Client: Which surface of the target does the binder cover?

Consultant: A mostly helical face of a MerR family transcriptional regulator from Marixanthomonas, possibly just one domain of it. A strip of leucines and methionines runs along that face, bordered by polar and charged side chains.

Client: The target sequence is MAHSKYIQVTTYCKQTKIDRDFVDALQQYGLIEVRTTQKEPCIAEDDITEIERMFRLHKELGINLEGIDTLNHLVKRMHDMEAELFKLKQRLKLYE

The starting binder, a 68-residue miniprotein, is DDEEDKEIVVALLVPAFEKYKEELEKKGDKKDSKKILAKQLVSAYLASAKGRSYDEEELVEKLLEAIQ

How do they fit together?

Consultant: The binder's first helix lies along the target from Glu66 to Lys89, and its second reaches from the target's Arg53 to Glu82. All structures and binding effects here are computed estimates, untested by experiment. Each candidate is compared with the working design, the best so far. Substitutions are always in the binder, and the residues they touch belong to the target.

Client: Asp5, on the first helix, forms a salt bridge with Lys89, and Ala44, on the second, rests against Leu71. What does D5E/A44R do to the strength of the complex?

Consultant: Nothing notable, by prediction, so neither is kept. Glu5 retains the bridge and touches Phe86. Arg44 pairs with Glu50, hydrogen-bonds to Asn72 and packs against Leu57, Leu71 and Val75. The added contacts bring no evident advantage.

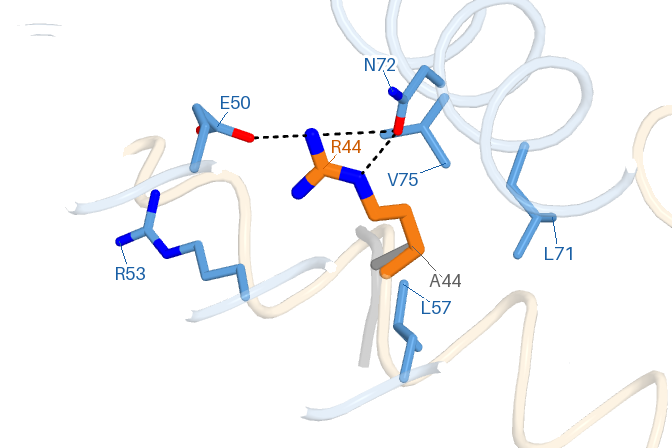
A44R near the target's Glu50, Leu57, Leu71, Asn72 and Val75, with the old side chain gray, the new one orange and target residues blue. These views use one predicted model apiece and draw its polar contacts as dashes; the description keeps to bonds found in a majority of the models.

Client: Leu13, on the first helix, packs against Met78. Is the interaction likely to be reinforced by L13V?

Consultant: No, it is likely left as is, and leucine stays. The shorter valine only grazes Met78, which suggests that this contact contributes little.

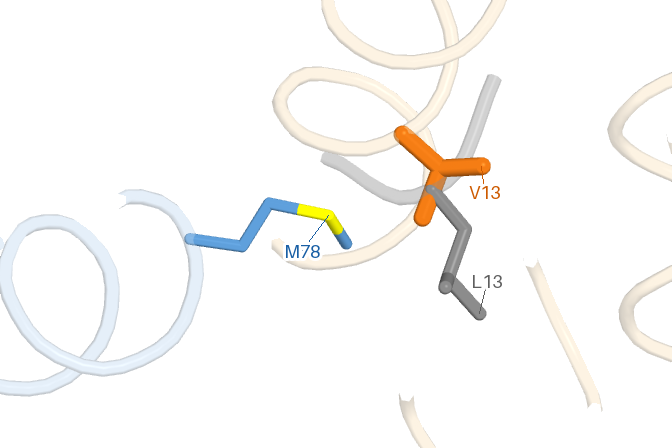
L13V beside the target's Met78.

Client: Further along that helix, Tyr20 lies against Leu71 and Leu74. Assess whether Y20M damages binding.

Consultant: It does; predicted binding suffers. Met20 touches both leucines and Thr70, but contacts shift elsewhere, with the binder's Glu23 leaving Thr70 and its Ala44 leaving Leu71. A flexible chain may seat the binder less well than tyrosine's rigid ring.

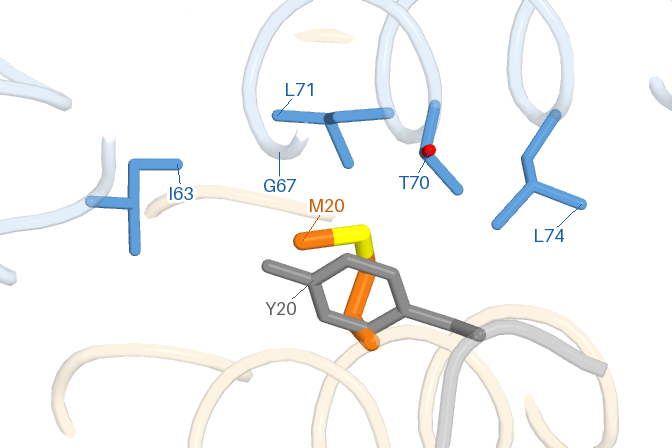
Y20M among the target's Thr70, Leu71 and Leu74.

Client: Lys27, late in the first helix, packs against Glu66 and forms a salt bridge with it. K27R: good idea or bad idea?

Consultant: Good idea: predicted affinity rises, and this becomes the working design. Arg27 still packs against Glu66 and hydrogen-bonds to its backbone and to Thr70. Arginine's broad tip, rich in hydrogen-bond donors, probably spans these partners better than lysine's single amine.

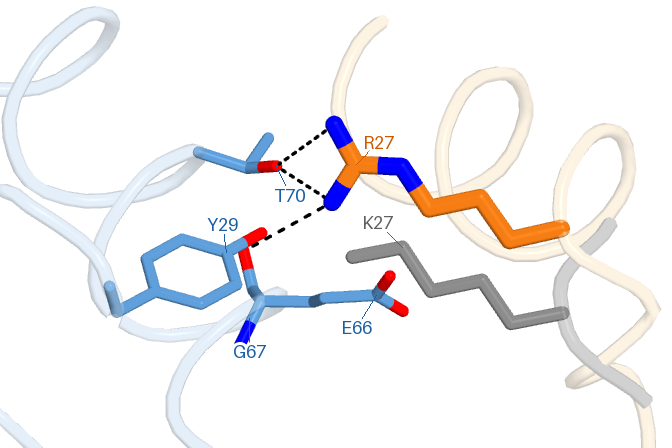
K27R near the target's Glu66 and Thr70.

Client: With Arg27 now bonded to Glu66 and Thr70, could you say whether R27Y is favourable?

Consultant: No, it is predicted to be strongly unfavourable. Tyr27 keeps the packing against Glu66 but loses the hydrogen bonds. Those, and a positive charge beside the glutamate, seem to be what this site rewards.

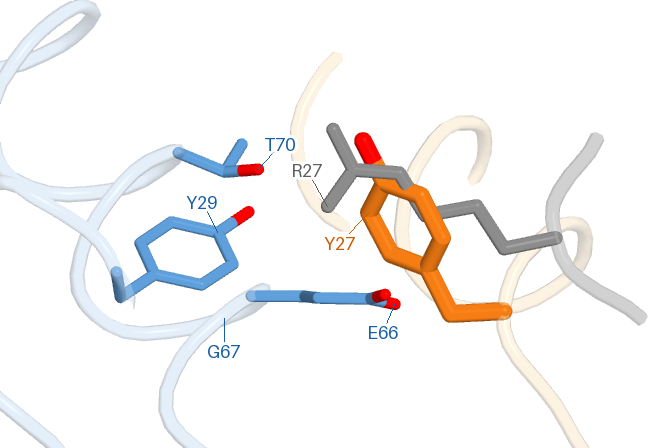
R27Y near the target's Glu66 and Thr70.

Client: Ala16, midway along the first helix, touches Met78. What does A16M do to the complex?

Consultant: It weakens it greatly in the model. Met16 reaches Leu74 as well as Met78, and the binder's Gln40 picks up Leu61. These contacts don't explain the loss.

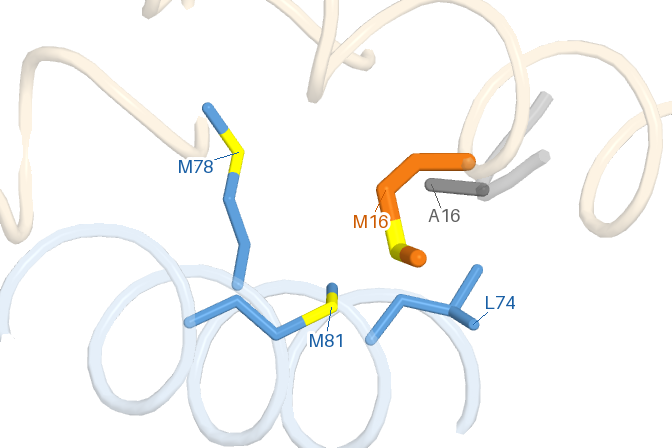
A16M beside the target's Leu74, Met78 and Met81.

Client: Leu13 and Ala16 both meet Met78. Would L13M/A16M reinforce the interaction?

Consultant: No, it is likely undermined. Both methionines touch Met78, and Met16 also reaches Leu74 and Arg77, while the binder's Ile8 loses Leu85. The helix may sit differently, though neither substitution can be singled out.

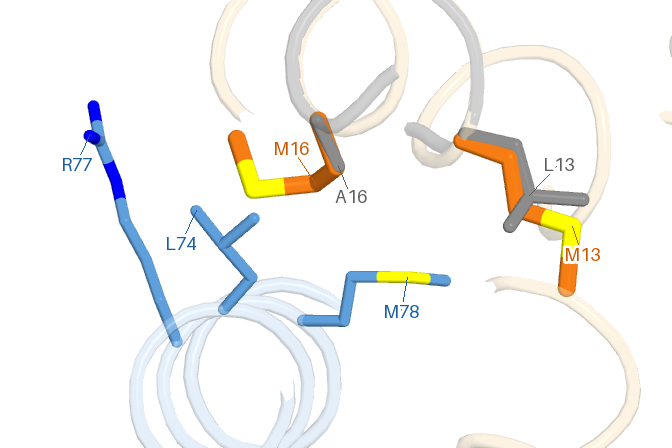
L13M/A16M beside the target's Leu74, Arg77 and Met78.

Client: On the second helix, Gln40 touches Ile63, while Tyr45 packs against Met78 and His79 and hydrogen-bonds to Glu82. Assess whether Q40Y/Y45I damages binding.

Consultant: It does; predicted binding suffers severely, and the binder cannot be placed reliably. Isoleucine lacks tyrosine's reach and hydroxyl, and a ring at 40 might crowd the interface. Either could be responsible.

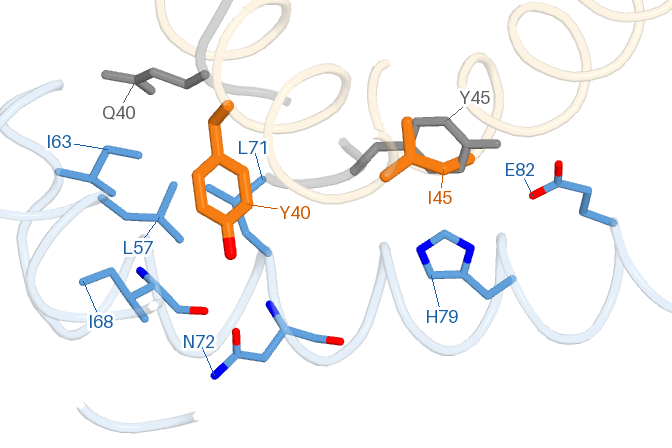
Q40Y/Y45I overlaid on the earlier design's pose, near the target's Ile63, His79 and Glu82.

Client: Asp5 now touches Phe86 besides pairing with Lys89, and Leu13 meets Met78. Is D5Q/L13F a good idea or a bad one?

Consultant: A bad one; computed binding drops. Gln5 trades its contacts for a hydrogen bond to Glu82, Phe13 stays on Met78, and the binder's Ile8 loses Phe86. The missing charge pair is a plausible cause, but the larger ring could matter too.

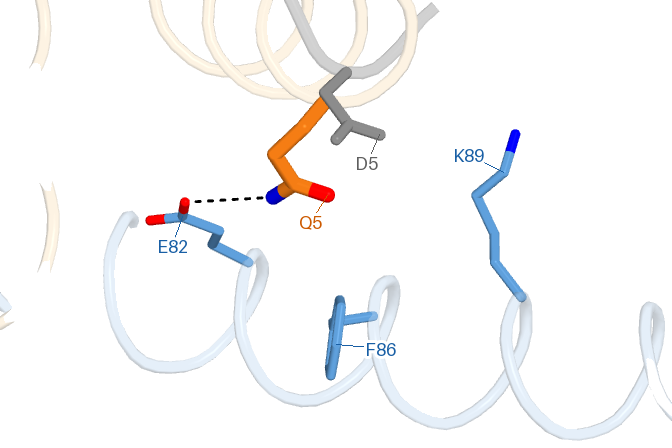
D5Q near the target's Glu82, Phe86 and Lys89.

Client: Arg52, in a binder loop, forms a salt bridge with Glu82 and packs against Phe86. With Leu13 still on Met78, is L13M/R52L favourable?

Consultant: No, the prediction is unfavourable. Met13 keeps Met78, but Leu52 finds no lasting partner. Losing the bridge may account for it, although the two effects aren't separated.

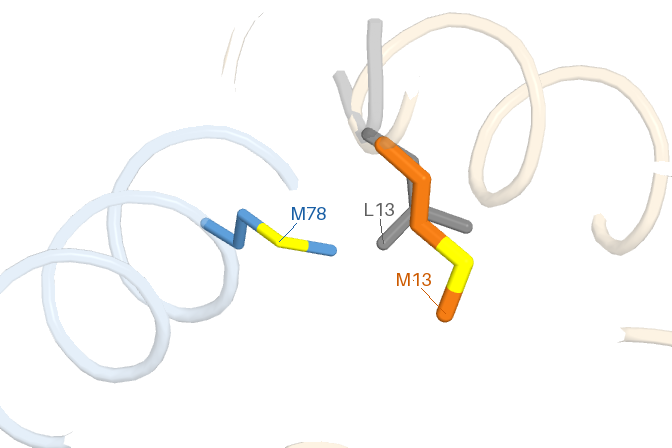
L13M beside the target's Met78.

Client: Tyr20 covers Leu71 and Leu74, and Ser48, on the second helix, hydrogen-bonds to His79. What does Y20I/S48A do to the complex?

Consultant: It is expected to weaken it drastically, and no dependable arrangement emerges. A ring and a hydrogen-bonding hydroxyl disappear together, so I can't apportion the loss.

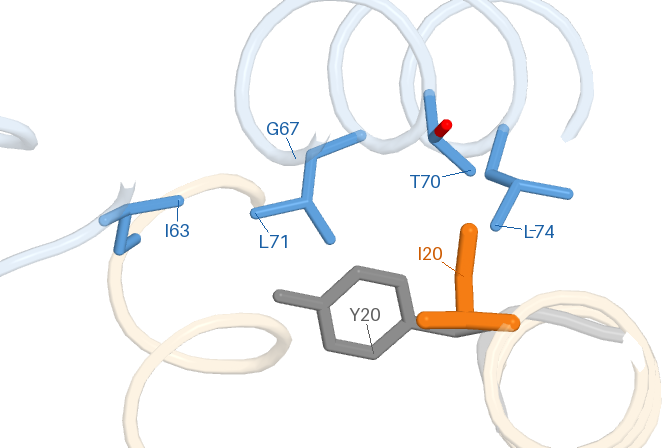
Y20I overlaid on the earlier design's pose, near the target's Thr70, Leu71 and Leu74.

Client: Lys19, on the first helix, leans on Leu74. Is K19I likely to reinforce the interaction?

Consultant: No, it is likely undermined, and badly. Ile19 still touches Leu74, while the binder's Arg27 loses its hydrogen bond to Thr70. That hints at a shift along the helix, but the local packing offers no explanation.

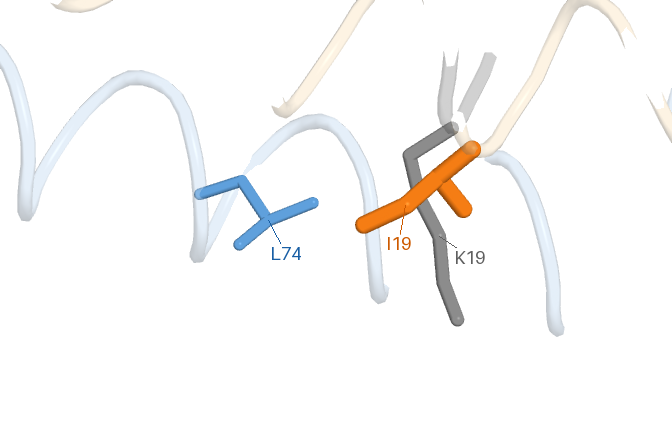
K19I beside the target's Leu74, with the old binder overlaid on the new pose.

Client: Lys19 remains on Leu74, and Ala47, on the second helix, touches Arg53. Assess whether K19I/A47S damages binding.

Consultant: It doesn't; predicted binding improves, and both substitutions enter the working design. Ile19 packs against Leu74, while Ser47 keeps the Arg53 contact and adds a hydrogen bond to it. Since K19I alone fares poorly, serine makes the difference here, probably through that bond. Whether it would help without Ile19 is unknown.

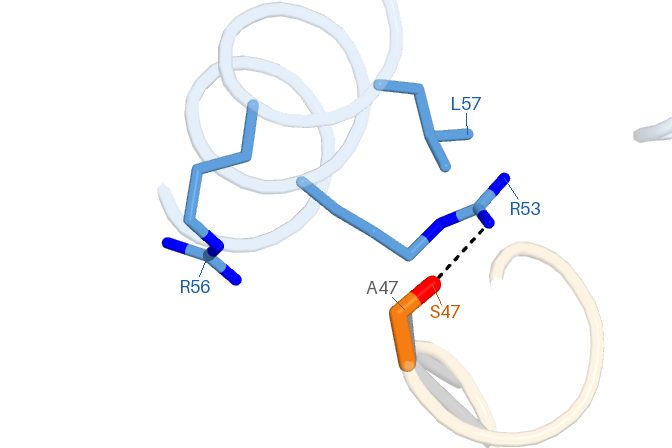
A47S near the target's Arg53, Arg56 and Leu57.

Client: Tyr20 now touches Thr70, Leu71 and Leu74, and Ser47 bonds to Arg53. Y20F/S47D: good idea or bad?

Consultant: Bad idea; modelled binding drops sharply. Phe20 keeps the leucines but loses Thr70. Asp47 touches Arg53 without a hydrogen bond or salt bridge, despite their opposite charges. The binder's Arg27 also loses its bond to the Glu66 backbone. Either missing hydroxyl might matter.

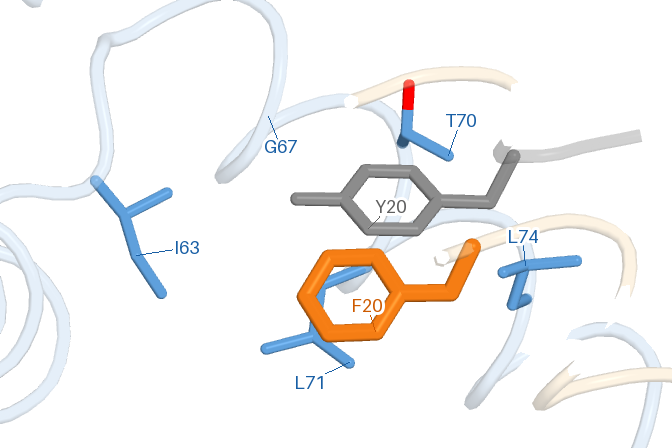
Y20F among the target's Thr70, Leu71 and Leu74.

Client: Ala16 still touches Met78. In this working design, is A16M favourable?

Consultant: It is predicted to be neutral, so alanine stays. Met16 spreads over Leu74, Arg77, Met78 and Met81 without benefit. The same substitution is very costly before Ile19 and Ser47 arrive, so its effect apparently depends on the rest of the binder.

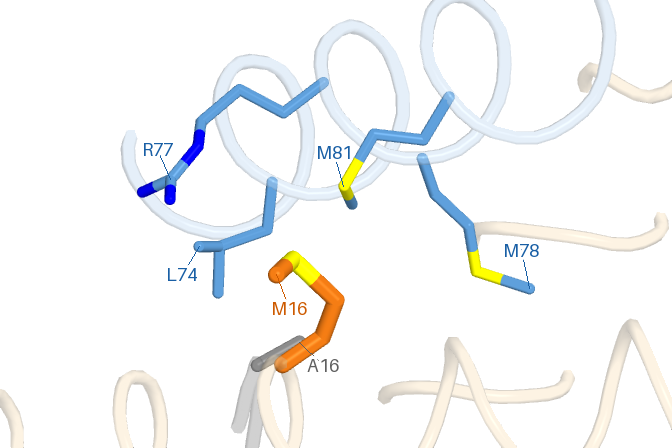
A16M among the target's Leu74, Arg77, Met78 and Met81.

Client: Ser47 packs against Arg53 and hydrogen-bonds to it. What does S47Y do to the complex?

Consultant: It weakens it substantially, by prediction. Tyr47 touches Arg53, Arg56 and Leu57 and bonds to Glu60, but the bond to Arg53 is gone. A short side chain probably positions the hydroxyl better.

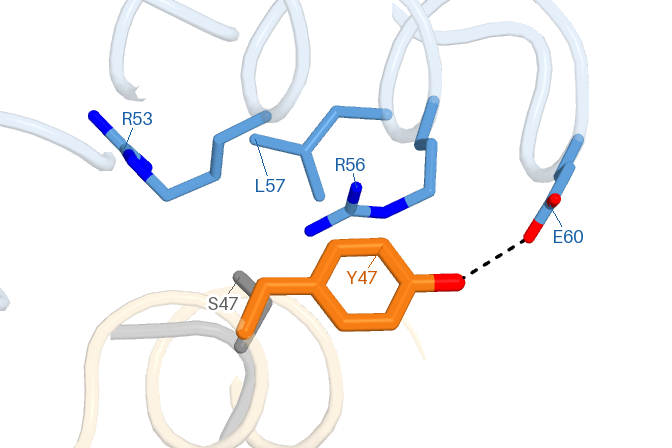
S47Y near the target's Arg53, Arg56, Leu57 and Glu60.

Client: Ile19 rests on Leu74. Would I19E reinforce the interaction?

Consultant: No, it is likely undermined. Glu19 keeps Leu74 and gains a salt bridge with Arg77. Perhaps that pairing doesn't repay the cost of drawing a carboxylate out of water beside a leucine.

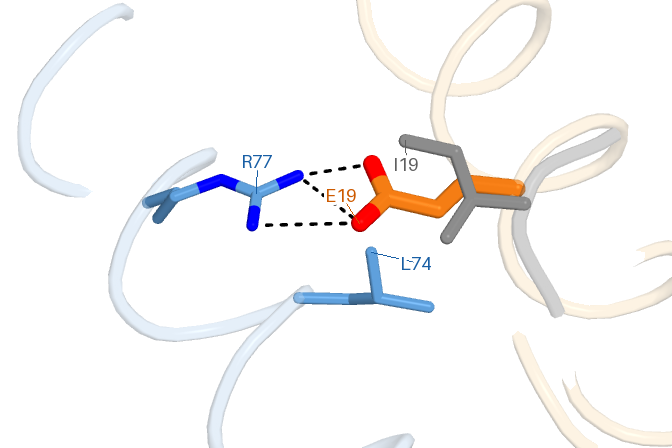
I19E beside the target's Leu74 and Arg77.

Client: Asp5 meets Phe86 and Lys89, while Ser43, on the second helix, just brushes Leu57 and Leu61. Assess whether D5Y/S43V damages binding.

Consultant: It does; predicted binding suffers heavily. Val43 packs against Leu61, but Tyr5 has no stable contact, and the binder's Glu7 pairs with Lys89 instead. This fits a preference for an acid at 5, though valine may share the blame.

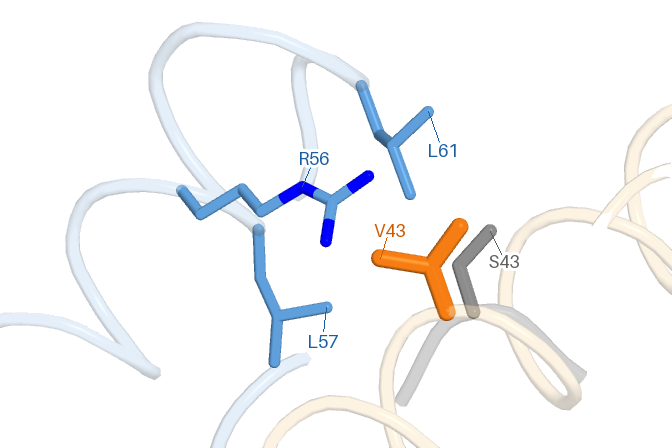
S43V near the target's Arg56, Leu57 and Leu61.

Client: Tyr20 lies across Thr70, Leu71 and Leu74. Is Y20H a good idea or a bad one?

Consultant: A bad one; predicted binding falls steeply, and the binder's placement becomes uncertain. Histidine's smaller, more polar ring is probably a poor cover for the leucines.

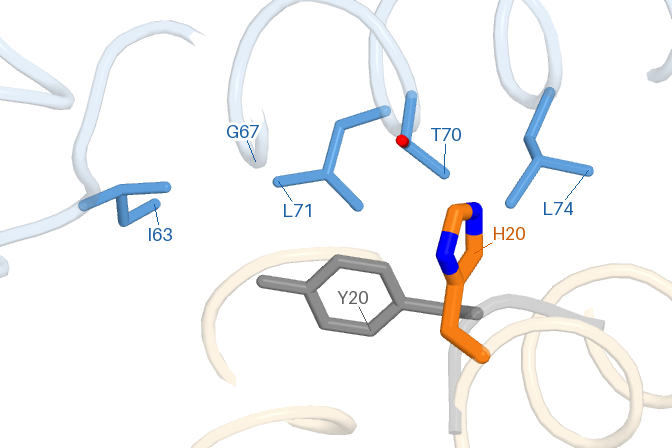
Y20H overlaid on the earlier design's pose, near the target's Thr70, Leu71 and Leu74.

Client: Which design comes out best overall?

Consultant: The one carrying K19I/K27R/A47S. It is predicted to bind far better than the start, with a confidently modelled interface. Its sequence is DDEEDKEIVVALLVPAFEIYKEELEKRGDKKDSKKILAKQLVSAYLSSAKGRSYDEEELVEKLLEAIQ

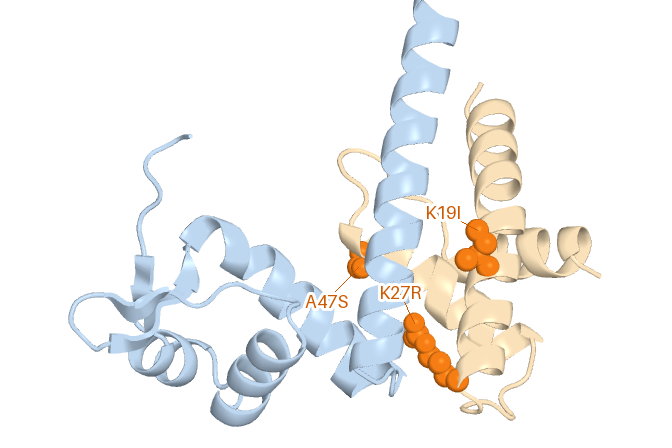
The final complex, with the target pale blue, the binder pale orange and the side chains that differ from the start as orange spheres.

Client: So what does this target want from a binder?

Consultant: The predictions favour a nonpolar centre with well-placed polar contacts around it. The binder's Ile8, Leu12, Leu13, Ala16, Ile19, Tyr20 and Leu41 cover the target's strip from Leu71 to Phe86. Tyrosine is preferred at 20, where every candidate replacing it fares worse. Position 13 tolerates valine, and isoleucine at 19 succeeds only alongside Ser47.

Around that centre, they favour arginine at 27 for the target's Glu66 and Thr70, and a small hydroxyl at 47 for its Arg53. With less certainty, because the evidence comes from paired substitutions, they favour keeping an acid at 5 for Lys89, Tyr45 and Arg52 for Glu82, and Ser48 for His79.

They argue against tyrosine at 27 or 47, glutamate at 19, and adding bulk merely to touch more of the target: methionine at 16 reaches further, yet no candidate carrying it improves predicted binding.